# A Nanobody Against an HPt Domain: What Each Substitution Taught

Let's begin with the target, an HPt domain-containing protein from Paracoccaceae, shown as a sequence that may be a single domain of it. HPt domains are best known for relaying phosphoryl groups in bacterial signalling.

Target sequence: MAQVSRLRCDEAMALDPARLVVLYAELGQDAAERVISAAMEDLAGHLNMLEDAATIGHRTRLRRTIAEICVLAEQVGLTSMVRVARHLAQCVEQDDPIAQSAVMARLGRIAERSLTEVWDLGDLSS

The binder was a nanobody of 114 residues, numbered sequentially along the chain, as was the target.

Starting binder: QVQLVESGGGLVQAEGSLRLSCLVSGDIFDDYIKGWYRQAPGKQREFVARIYLDGSIKYADSVRGRFTISKDNSKKTLYLQMGSLQPEDTAVYYCRLIRFRSYWGQGTQVTVSS

Predicted starting complex, target first:
Amino acid sequence: MAQVSRLRCDEAMALDPARLVVLYAELGQDAAERVISAAMEDLAGHLNMLEDAATIGHRTRLRRTIAEICVLAEQVGLTSMVRVARHLAQCVEQDDPIAQSAVMARLGRIAERSLTEVWDLGDLSS
Amino acid sequence: QVQLVESGGGLVQAEGSLRLSCLVSGDIFDDYIKGWYRQAPGKQREFVARIYLDGSIKYADSVRGRFTISKDNSKKTLYLQMGSLQPEDTAVYYCRLIRFRSYWGQGTQVTVSS
Repeated sequence: MAQVSRLRCDEAMALDPARLVVLYAELGQDAAERVISAAMEDLAGHLNMLEDAATIGHRTRLRRTIAEICVLAEQVGLTSMVRVARHLAQCVEQDDPIAQSAVMARLGRIAERSLTEVWDLGDLSS
Repeated sequence: QVQLVESGGGLVQAEGSLRLSCLVSGDIFDDYIKGWYRQAPGKQREFVARIYLDGSIKYADSVRGRFTISKDNSKKTLYLQMGSLQPEDTAVYYCRLIRFRSYWGQGTQVTVSS
């Protein structure tokens, strides 16, 4: 019941603004944006490494890269991304390539949407 | 040196049309999420339309069906075709590129008279 209503938000809106609000408050606009930009750049690099590892079927690289994505996503409050990345880790451990492919596609969509939400929060907050 | 330069704003009567352009200098146009935002007097800047990297498009509910976002990668230009304009669409319109960083244009004024 209530879960169904909340699940409609997970693909578009799910970040924890508290992490970013604290970052802006502690560092100021310019410094916070530099930290966020660096984290997003690192995250994008790891998403590319994830795709590469999946293409060649390298399970050890898959596990490591997923763990690093979780750490980076947590740093900027991307809670849906963390949840989906953990789901992907489960698919890899269960050796379920159909689910793995579907969850990787979902992760890519959430990552792209998260970029706009992160920057919108920083620009639109007062 | 990334610059976003909007043009095409102006004064138009209600129900009229305008086409905004955003020329992007620098080698980032193809790889960034592209969007239009606007800020009416006394209001917060708000989202209008966006093209994601996979080509999918999103519009704010208030402009859906009236505005069309498009791009030309060879010209490094983002467009906003605005139709059925109303006085409530009066705002400064901003071009924006988003990925690891966020870049804004300087804005172009659109004024819709009744």

The site was largely helical. One stretch of the target offered M40, E41 and A44. Another ran from E112 to D123 and mixed acids (E112, D120, D123) with a base (R113), a large aromatic (W119) and the smaller L115 and T116. On the binder, I33 in CDR1 lay against E112, L115 and T116. CDR2 faced E112 and R113, with R50 reaching D120. CDR3 covered W119 and the M40 side, while its R96 paired with D120 and D123.

Every pose and every verdict on binding here came from computation; nothing was measured at the bench. In each round, substitutions were made on the best design so far, which I'll call the reference. Try guessing each result before you hear it.

## Round 1: I33V/I98F/R99K/F100V

The first round touched CDR1 and CDR3. I33 rested on E112, L115 and T116, and I98 on L115, T116 and W119. R99 hydrogen-bonded to W119 through its backbone. F100 did the same to S37, while its ring covered M40, E41 and A44.

The variant was less likely to bind, by the model, so the starting design stayed the reference. No trustworthy pose emerged, which leaves the new contacts unknown. With four substitutions made together, the loss can't be pinned on any one of them.

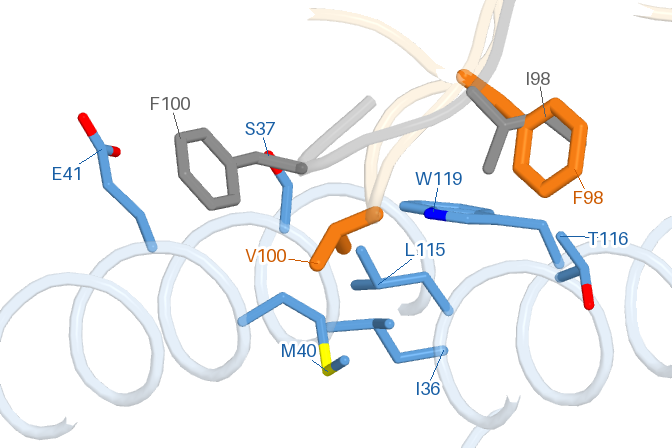
I98F and F100V laid onto the earlier design's pose, with the old side chains gray, the new ones orange and target residues, including M40, L115 and W119, blue. Each close-up shows one of several predicted models, with close polar atoms joined by dashes; the description keeps to bonds found in a majority of the models.

## Round 2: L53I/F100M

Here CDR2 joined in. L53 sat against E112 and also hydrogen-bonded to it through its backbone. F100 held the S37, M40, E41 and A44 contacts just described.

The result was a predicted loss, and the reference didn't change. The model couldn't place this variant reliably either. Isoleucine is as apolar as leucine, so it probably had nothing new to offer the charged E112, but that doesn't explain why the pair did worse.

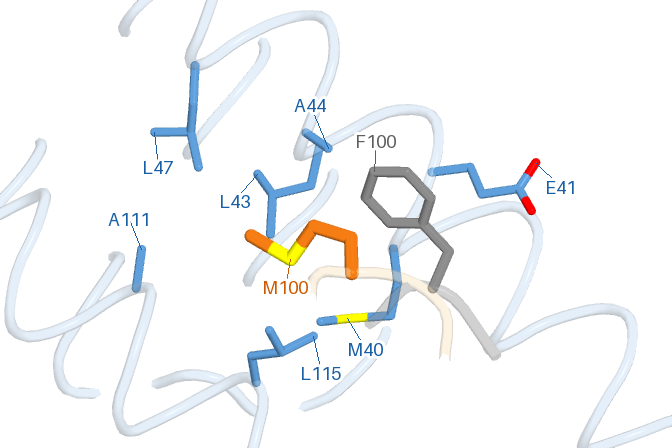
F100M, drawn with target residues M40, E41, A44 and L115 among others.

## Round 3: I33V/R101E/S102L

I33 was again the residue on E112, L115 and T116. R101 only grazed S37 and W119, and S102 lay against W119.

By the model, this triple variant was less likely to bind, and the starting design was kept. Its pose was too uncertain to read contacts from. One possible factor is charge: R101E put a negative side chain into a region that already held the target's D120 and D123. The other two substitutions could equally have mattered.

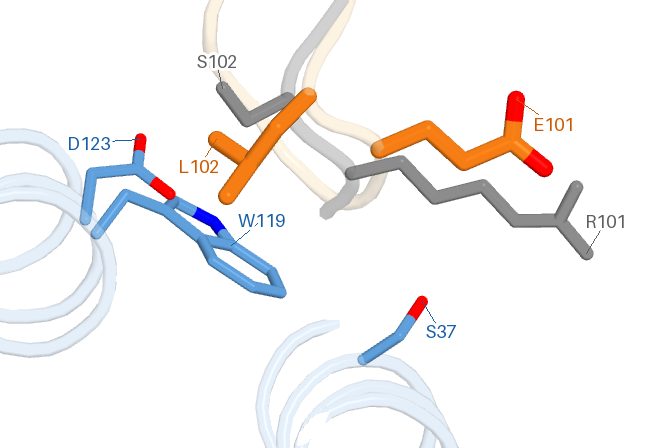
R101E and S102L laid onto the earlier design's pose, with target residues S37, W119 and D123.

## Round 4: F100M/R101V

Both substitutions were neighbours in CDR3. F100 covered M40, E41 and A44 and held S37 through its backbone, while R101 made only marginal contact with S37 and W119.

Again the model predicted a loss, and the reference stood. Without a dependable pose, we can't say what the methionine or the valine touched, and the cause stays open.

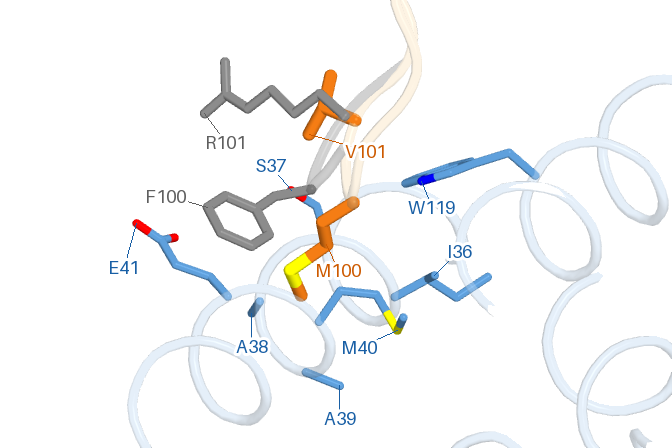
F100M and R101V laid onto the earlier design's pose, with target residues including S37, M40, E41 and W119.

## Round 5: L53T/R101S

L53 was the CDR2 residue resting on E112, with a backbone hydrogen bond to the same glutamate. R101 was still the arginine that hardly met S37 and W119.

This variant was more likely to bind, by the model, and it became the new reference. T53 kept the backbone hydrogen bond and the packing, and added a side-chain hydrogen bond to E112. S101 touched S37 and W119 as lightly as the arginine had. Elsewhere, R96 lost its hydrogen bond to the backbone of W119. A likely contributor is polarity, since threonine's side chain can hydrogen-bond to a glutamate and leucine's can't, though R101S came along with it.

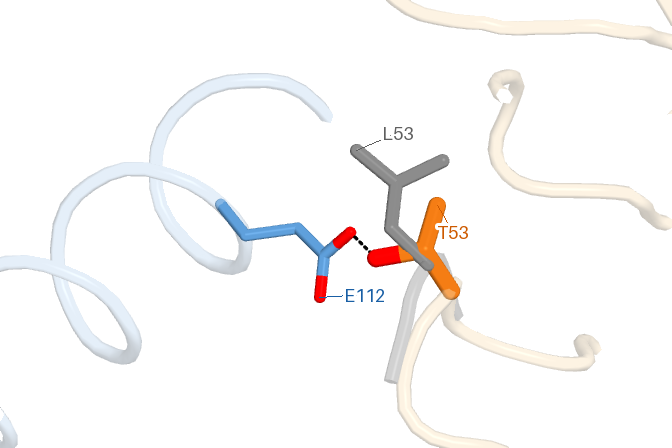
L53T beside target residue E112.

## Round 6: I33S/D54N

I33 still lay on E112, L115 and T116. D54, in CDR2, had a mixed position: it formed a salt bridge with R113 but sat close to E112, which carries the same charge.

The outcome was a large predicted loss, and the round 5 design remained the reference. The model reached no firm pose. Asparagine is neutral, so D54N would be expected to give up the salt bridge with R113. I33S may also have contributed.

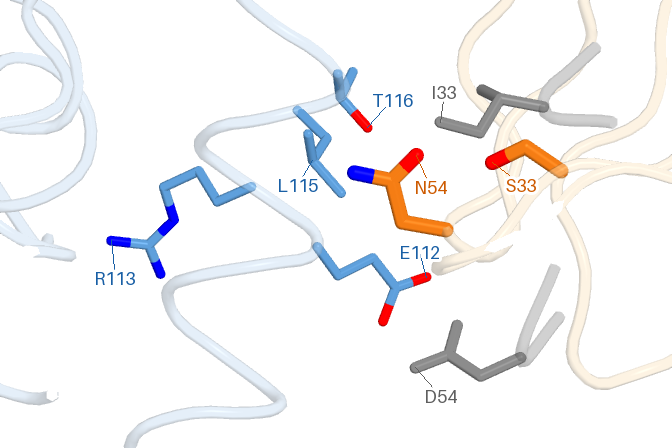
I33S and D54N, with target residues E112, R113, L115 and T116.

## Round 7: I33V/R50V/Y52F/S56L

Three CDR2 residues changed alongside I33. R50 lay against T116 and formed a salt bridge with D120. Y52 packed on E112 and R113, and S56 hydrogen-bonded to R113.

The model judged this variant far less likely to bind, and it wasn't carried forward. Once more the pose was unresolved. R50V swapped a positive charge for an apolar side chain, so the pairing with D120 could not have survived, and that probably hurt. How much the other three added is unknown.

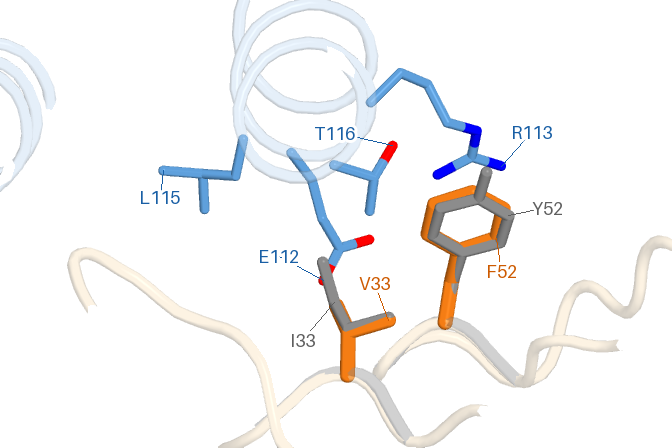
I33V and Y52F laid onto the earlier design's pose, with target residues E112, R113, L115 and T116.

## Round 8: K58E/F100A/S102A

K58, in CDR2, had no lasting contact with the target. F100 held S37 through its backbone and covered M40, E41 and A44 with its ring. S102 sat against W119.

The combination brought a predicted gain and became the reference. E58 still had no lasting contact. A100 kept the backbone hydrogen bond to S37 and the packing on M40 and E41, but gave up A44. A102 stayed on W119. Nothing in these contacts accounts for the improvement, and the three substitutions can't be separated.

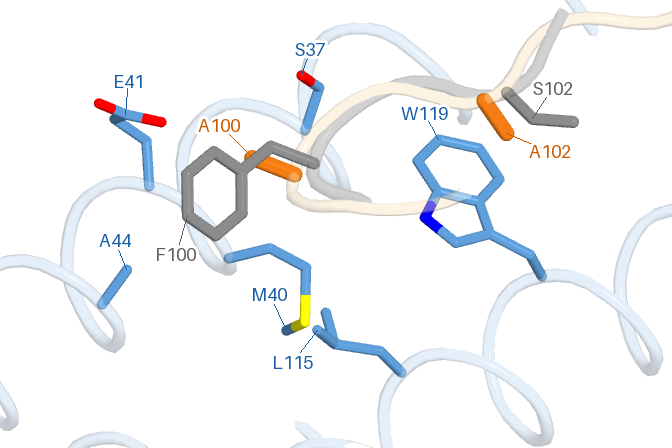
F100A and S102A, with target residues including S37, M40, E41, A44 and W119.

## Round 9: I33L/Y52R/T53I/S101T

By now I33 packed on E112 and T116 only. Y52 covered E112 and R113. T53 hydrogen-bonded to E112 through both backbone and side chain, and S101 hydrogen-bonded to S37.

This was a large predicted loss, and the round 8 design held its place. The pose couldn't be trusted. T53I removed a side chain able to hydrogen-bond to E112, which is a plausible part of the cause, but only a part, given three companions.

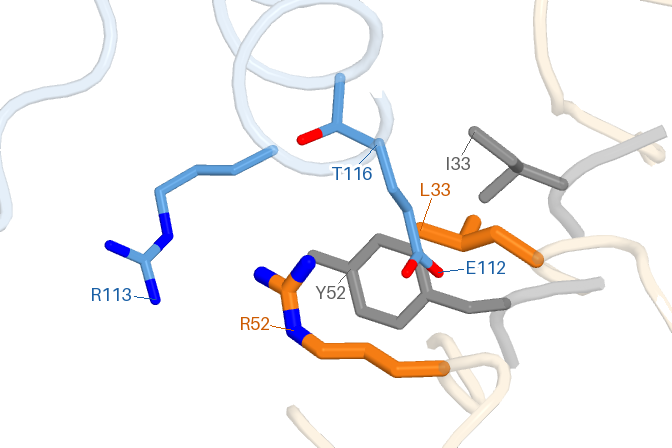
I33L and Y52R, with target residues E112, R113 and T116.

## Round 10: S56D/R99G

In this reference S56 had no steady partner on the target. R99 had one listed contact, a backbone hydrogen bond to W119.

The pair was more likely to bind, by the model, and became the reference. D56 formed a salt bridge with R113, and G99 kept the backbone hydrogen bond. The framework also moved closer: Y37 and R45 now packed on L124, and Q44 hydrogen-bonded to the backbone of L124. A100 lost its packing on M40. Opposite charges at D56 and R113 offer a sensible reason for some of the gain, though R99G wasn't tested apart from it.

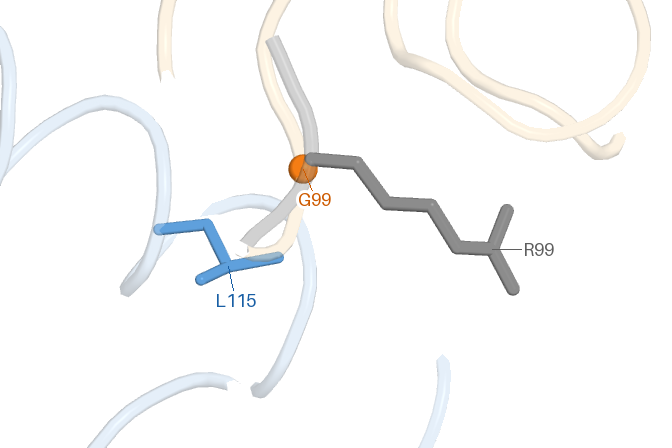
R99G, drawn with target residue L115.

## Round 11: I33T/R96P

I33 packed on E112 and T116. R96, in CDR3, formed salt bridges with D120 and D123, packed on D123, and hydrogen-bonded to the backbone of W119.

The model predicted a large loss, and the reference was unchanged. The whole pose shifted. T33 hydrogen-bonded to E112 and still packed on T116, but P96 had no steady contact at all. D54 gained a salt bridge with R113 and was no longer crowded by E112, while R45 lost L124 and I98 lost L115. Proline has no charge to pair with D120 and D123, which probably weighed heavily.

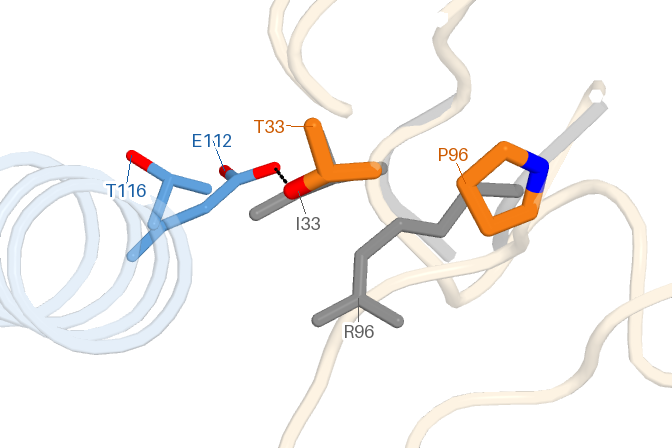
I33T and R96P, with the old binder laid onto the new pose, and target residues E112 and T116.

## Round 12: I33T/A100F

I33 again sat on E112 and T116. A100 packed on E41 and hydrogen-bonded to S37 through its backbone.

This one was less likely to bind, by the model, so the round 10 design continued as reference. T33 hydrogen-bonded to E112, and D54 formed a salt bridge with R113. F100 kept the backbone bond to S37 but packed on A44 instead of E41. Three hydrogen bonds disappeared: Q44 to the backbone of L124, R96 to the backbone of W119, and S101 to S37. The bulk of phenylalanine may have disturbed its surroundings, though I33T was present too.

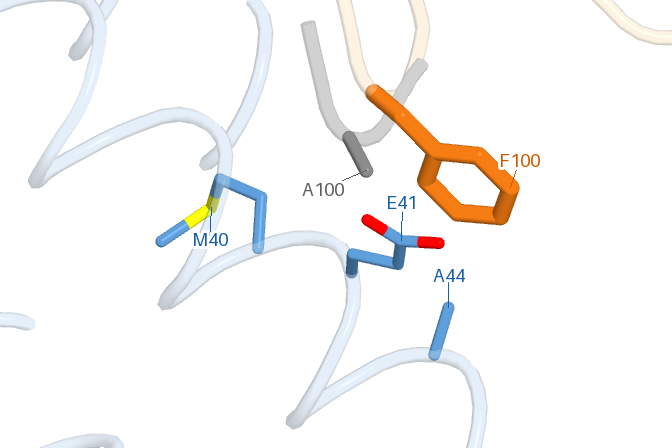
A100F, with target residues M40, E41 and A44.

## Round 13: D54E/I57T/I98T

D54 sat near the like-charged E112. I57 had no steady contact. I98 packed on L115, T116 and W119.

A large predicted loss followed, and the reference stayed put. E54 and T57 had no steady contacts. T98 hydrogen-bonded to T116 and kept W119, but let go of L115. E58 gained a salt bridge with R113 and A100 regained M40, while I33 lost T116 and Q44 lost its bond to the backbone of L124. With gains and losses this mixed, the contacts don't explain so steep a drop.

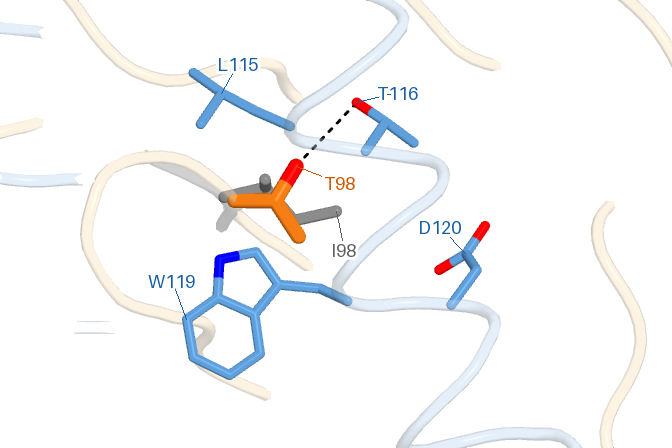
I98T, with target residues L115, T116, W119 and D120.

## Round 14: I33T/D54E/I98T/S101G

Two of those substitutions returned in new company. I33 packed on E112 and T116, D54 sat near E112, and I98 covered L115, T116 and W119. S101 hydrogen-bonded to S37.

The model gave this set a predicted gain, and it became the reference. T33 hydrogen-bonded to both E112 and T116. E54 packed on R109 and formed a salt bridge with R113, though E112 was still close. T98 hydrogen-bonded to T116 and packed on T116 and W119, and G101 hydrogen-bonded to W119 through its backbone. The costs were Q44's bond to the backbone of L124 and A100's contacts with S37 and E41. The new polar and charged pairings probably helped as a group; no single substitution can claim the gain.

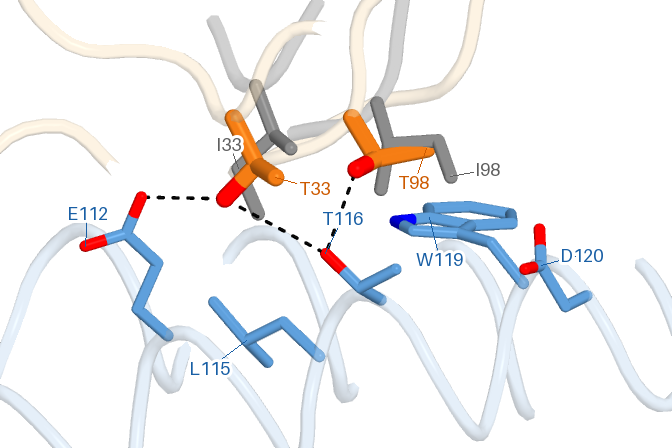
I33T and I98T, with target residues E112, L115, T116, W119 and D120.

## Round 15: G99R/A102I

G99 hydrogen-bonded to W119 through its backbone, and A102 packed on W119.

This variant was less likely to bind, by the model, and the round 14 design was retained. Both residues kept their W119 contacts, yet the pose shifted. T33 lost its hydrogen bond to T116, and Y37 lost its packing on D120 and L124, while A100 regained E41. Both new side chains were much larger, and that added bulk may have pushed the binder out of position.

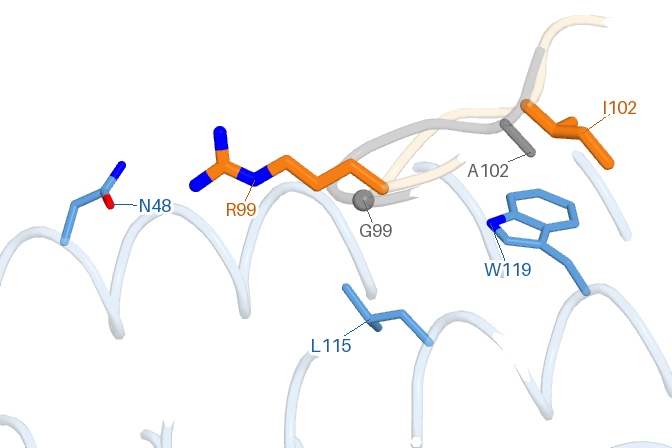
G99R and A102I, with target residues N48, L115 and W119.

## Round 16: D56A/G99A

D56 held its salt bridge with R113, and G99 its backbone hydrogen bond to W119.

The round ended in a predicted loss, with the reference unchanged. A99 kept the backbone bond, but A56 merely brushed R113. Alanine has no charge, so losing the salt bridge is the likeliest reason, with G99A as a possible accomplice.

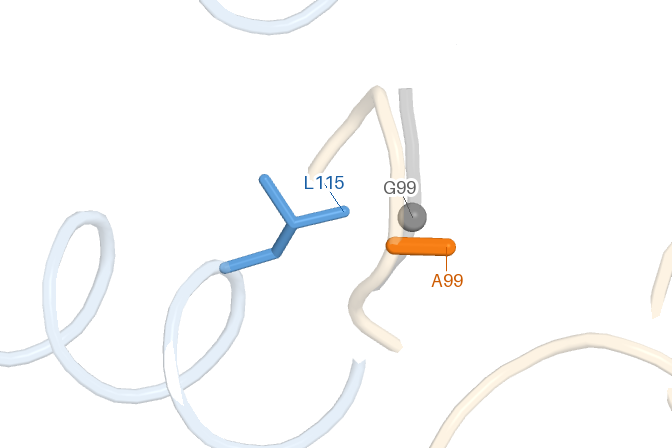
G99A, drawn with target residue L115.

## Round 17: R50G/G99N/G101R

R50 packed on T116 and formed its salt bridge with D120. G99 and G101 each hydrogen-bonded to W119 through the backbone.

The model called this far less likely to bind, and the round 14 design stayed in front. No reliable pose was available. Glycine can't replace the charge that R50 offered D120, which probably contributed, alongside two bulkier residues in CDR3.

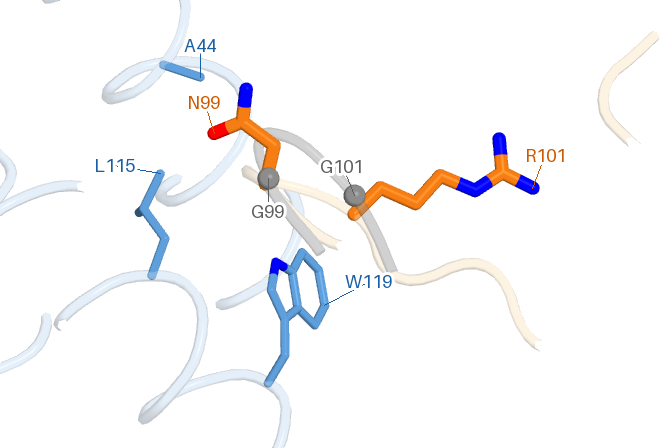
G99N and G101R laid onto the earlier design's pose, with target residues A44, L115 and W119.

## The design that came through

The round 14 design finished as the overall best, with a large predicted gain over the starting binder.

Final binder: QVQLVESGGGLVQAEGSLRLSCLVSGDIFDDYTKGWYRQAPGKQREFVARIYTEGDIEYADSVRGRFTISKDNSKKTLYLQMGSLQPEDTAVYYCRLTGAGAYWGQGTQVTVSS

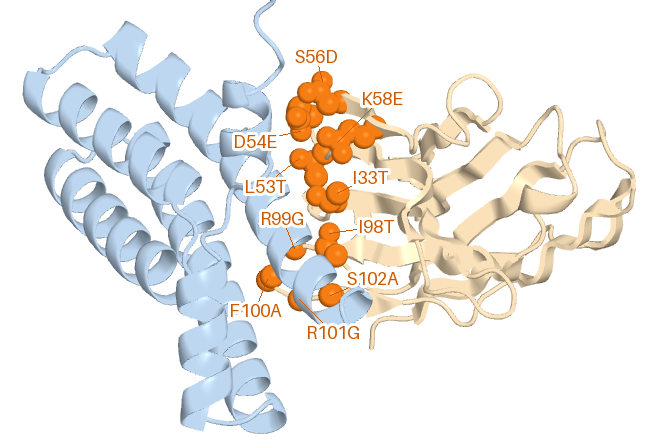
The whole final complex, with the target pale blue, the binder pale orange and the side chains that differ from the start as orange spheres.

## What this target wants from a binder

The predictions favored matching the target's charges. R50 facing D120, and R96 facing D120 and D123, called for a positive side chain: every replacement tried there came with a large predicted loss, though never alone. Across from R113, position 56 favored aspartate, while leucine and alanine fared worse. Position 54 favored keeping a negative charge, but glutamate appeared in both a losing and a winning set, so its benefit depended on context or company.

Near E112, position 53 favored threonine, which can hydrogen-bond, over leucine or isoleucine. Y52 was best left alone, since phenylalanine and arginine both appeared only in losing sets. Threonine at 33 and 98 belonged to the final design, yet each had also been part of losing combinations, so neither is a safe change by itself.

Around W119, the predictions favored small residues in CDR3: glycine at 99 and 101, alanine at 100 and 102. Larger side chains introduced at these positions accompanied losses, although the substitutions always came in groups. Y37, Q44, R45 and W104 also met the target in the final model, but were never varied, so their importance is untested.

The things to avoid, then, were neutralizing the charged contacts, placing purely apolar side chains against E112, and adding bulk beside W119. All of this is what the model preferred, and only an experiment could show whether the protein agrees.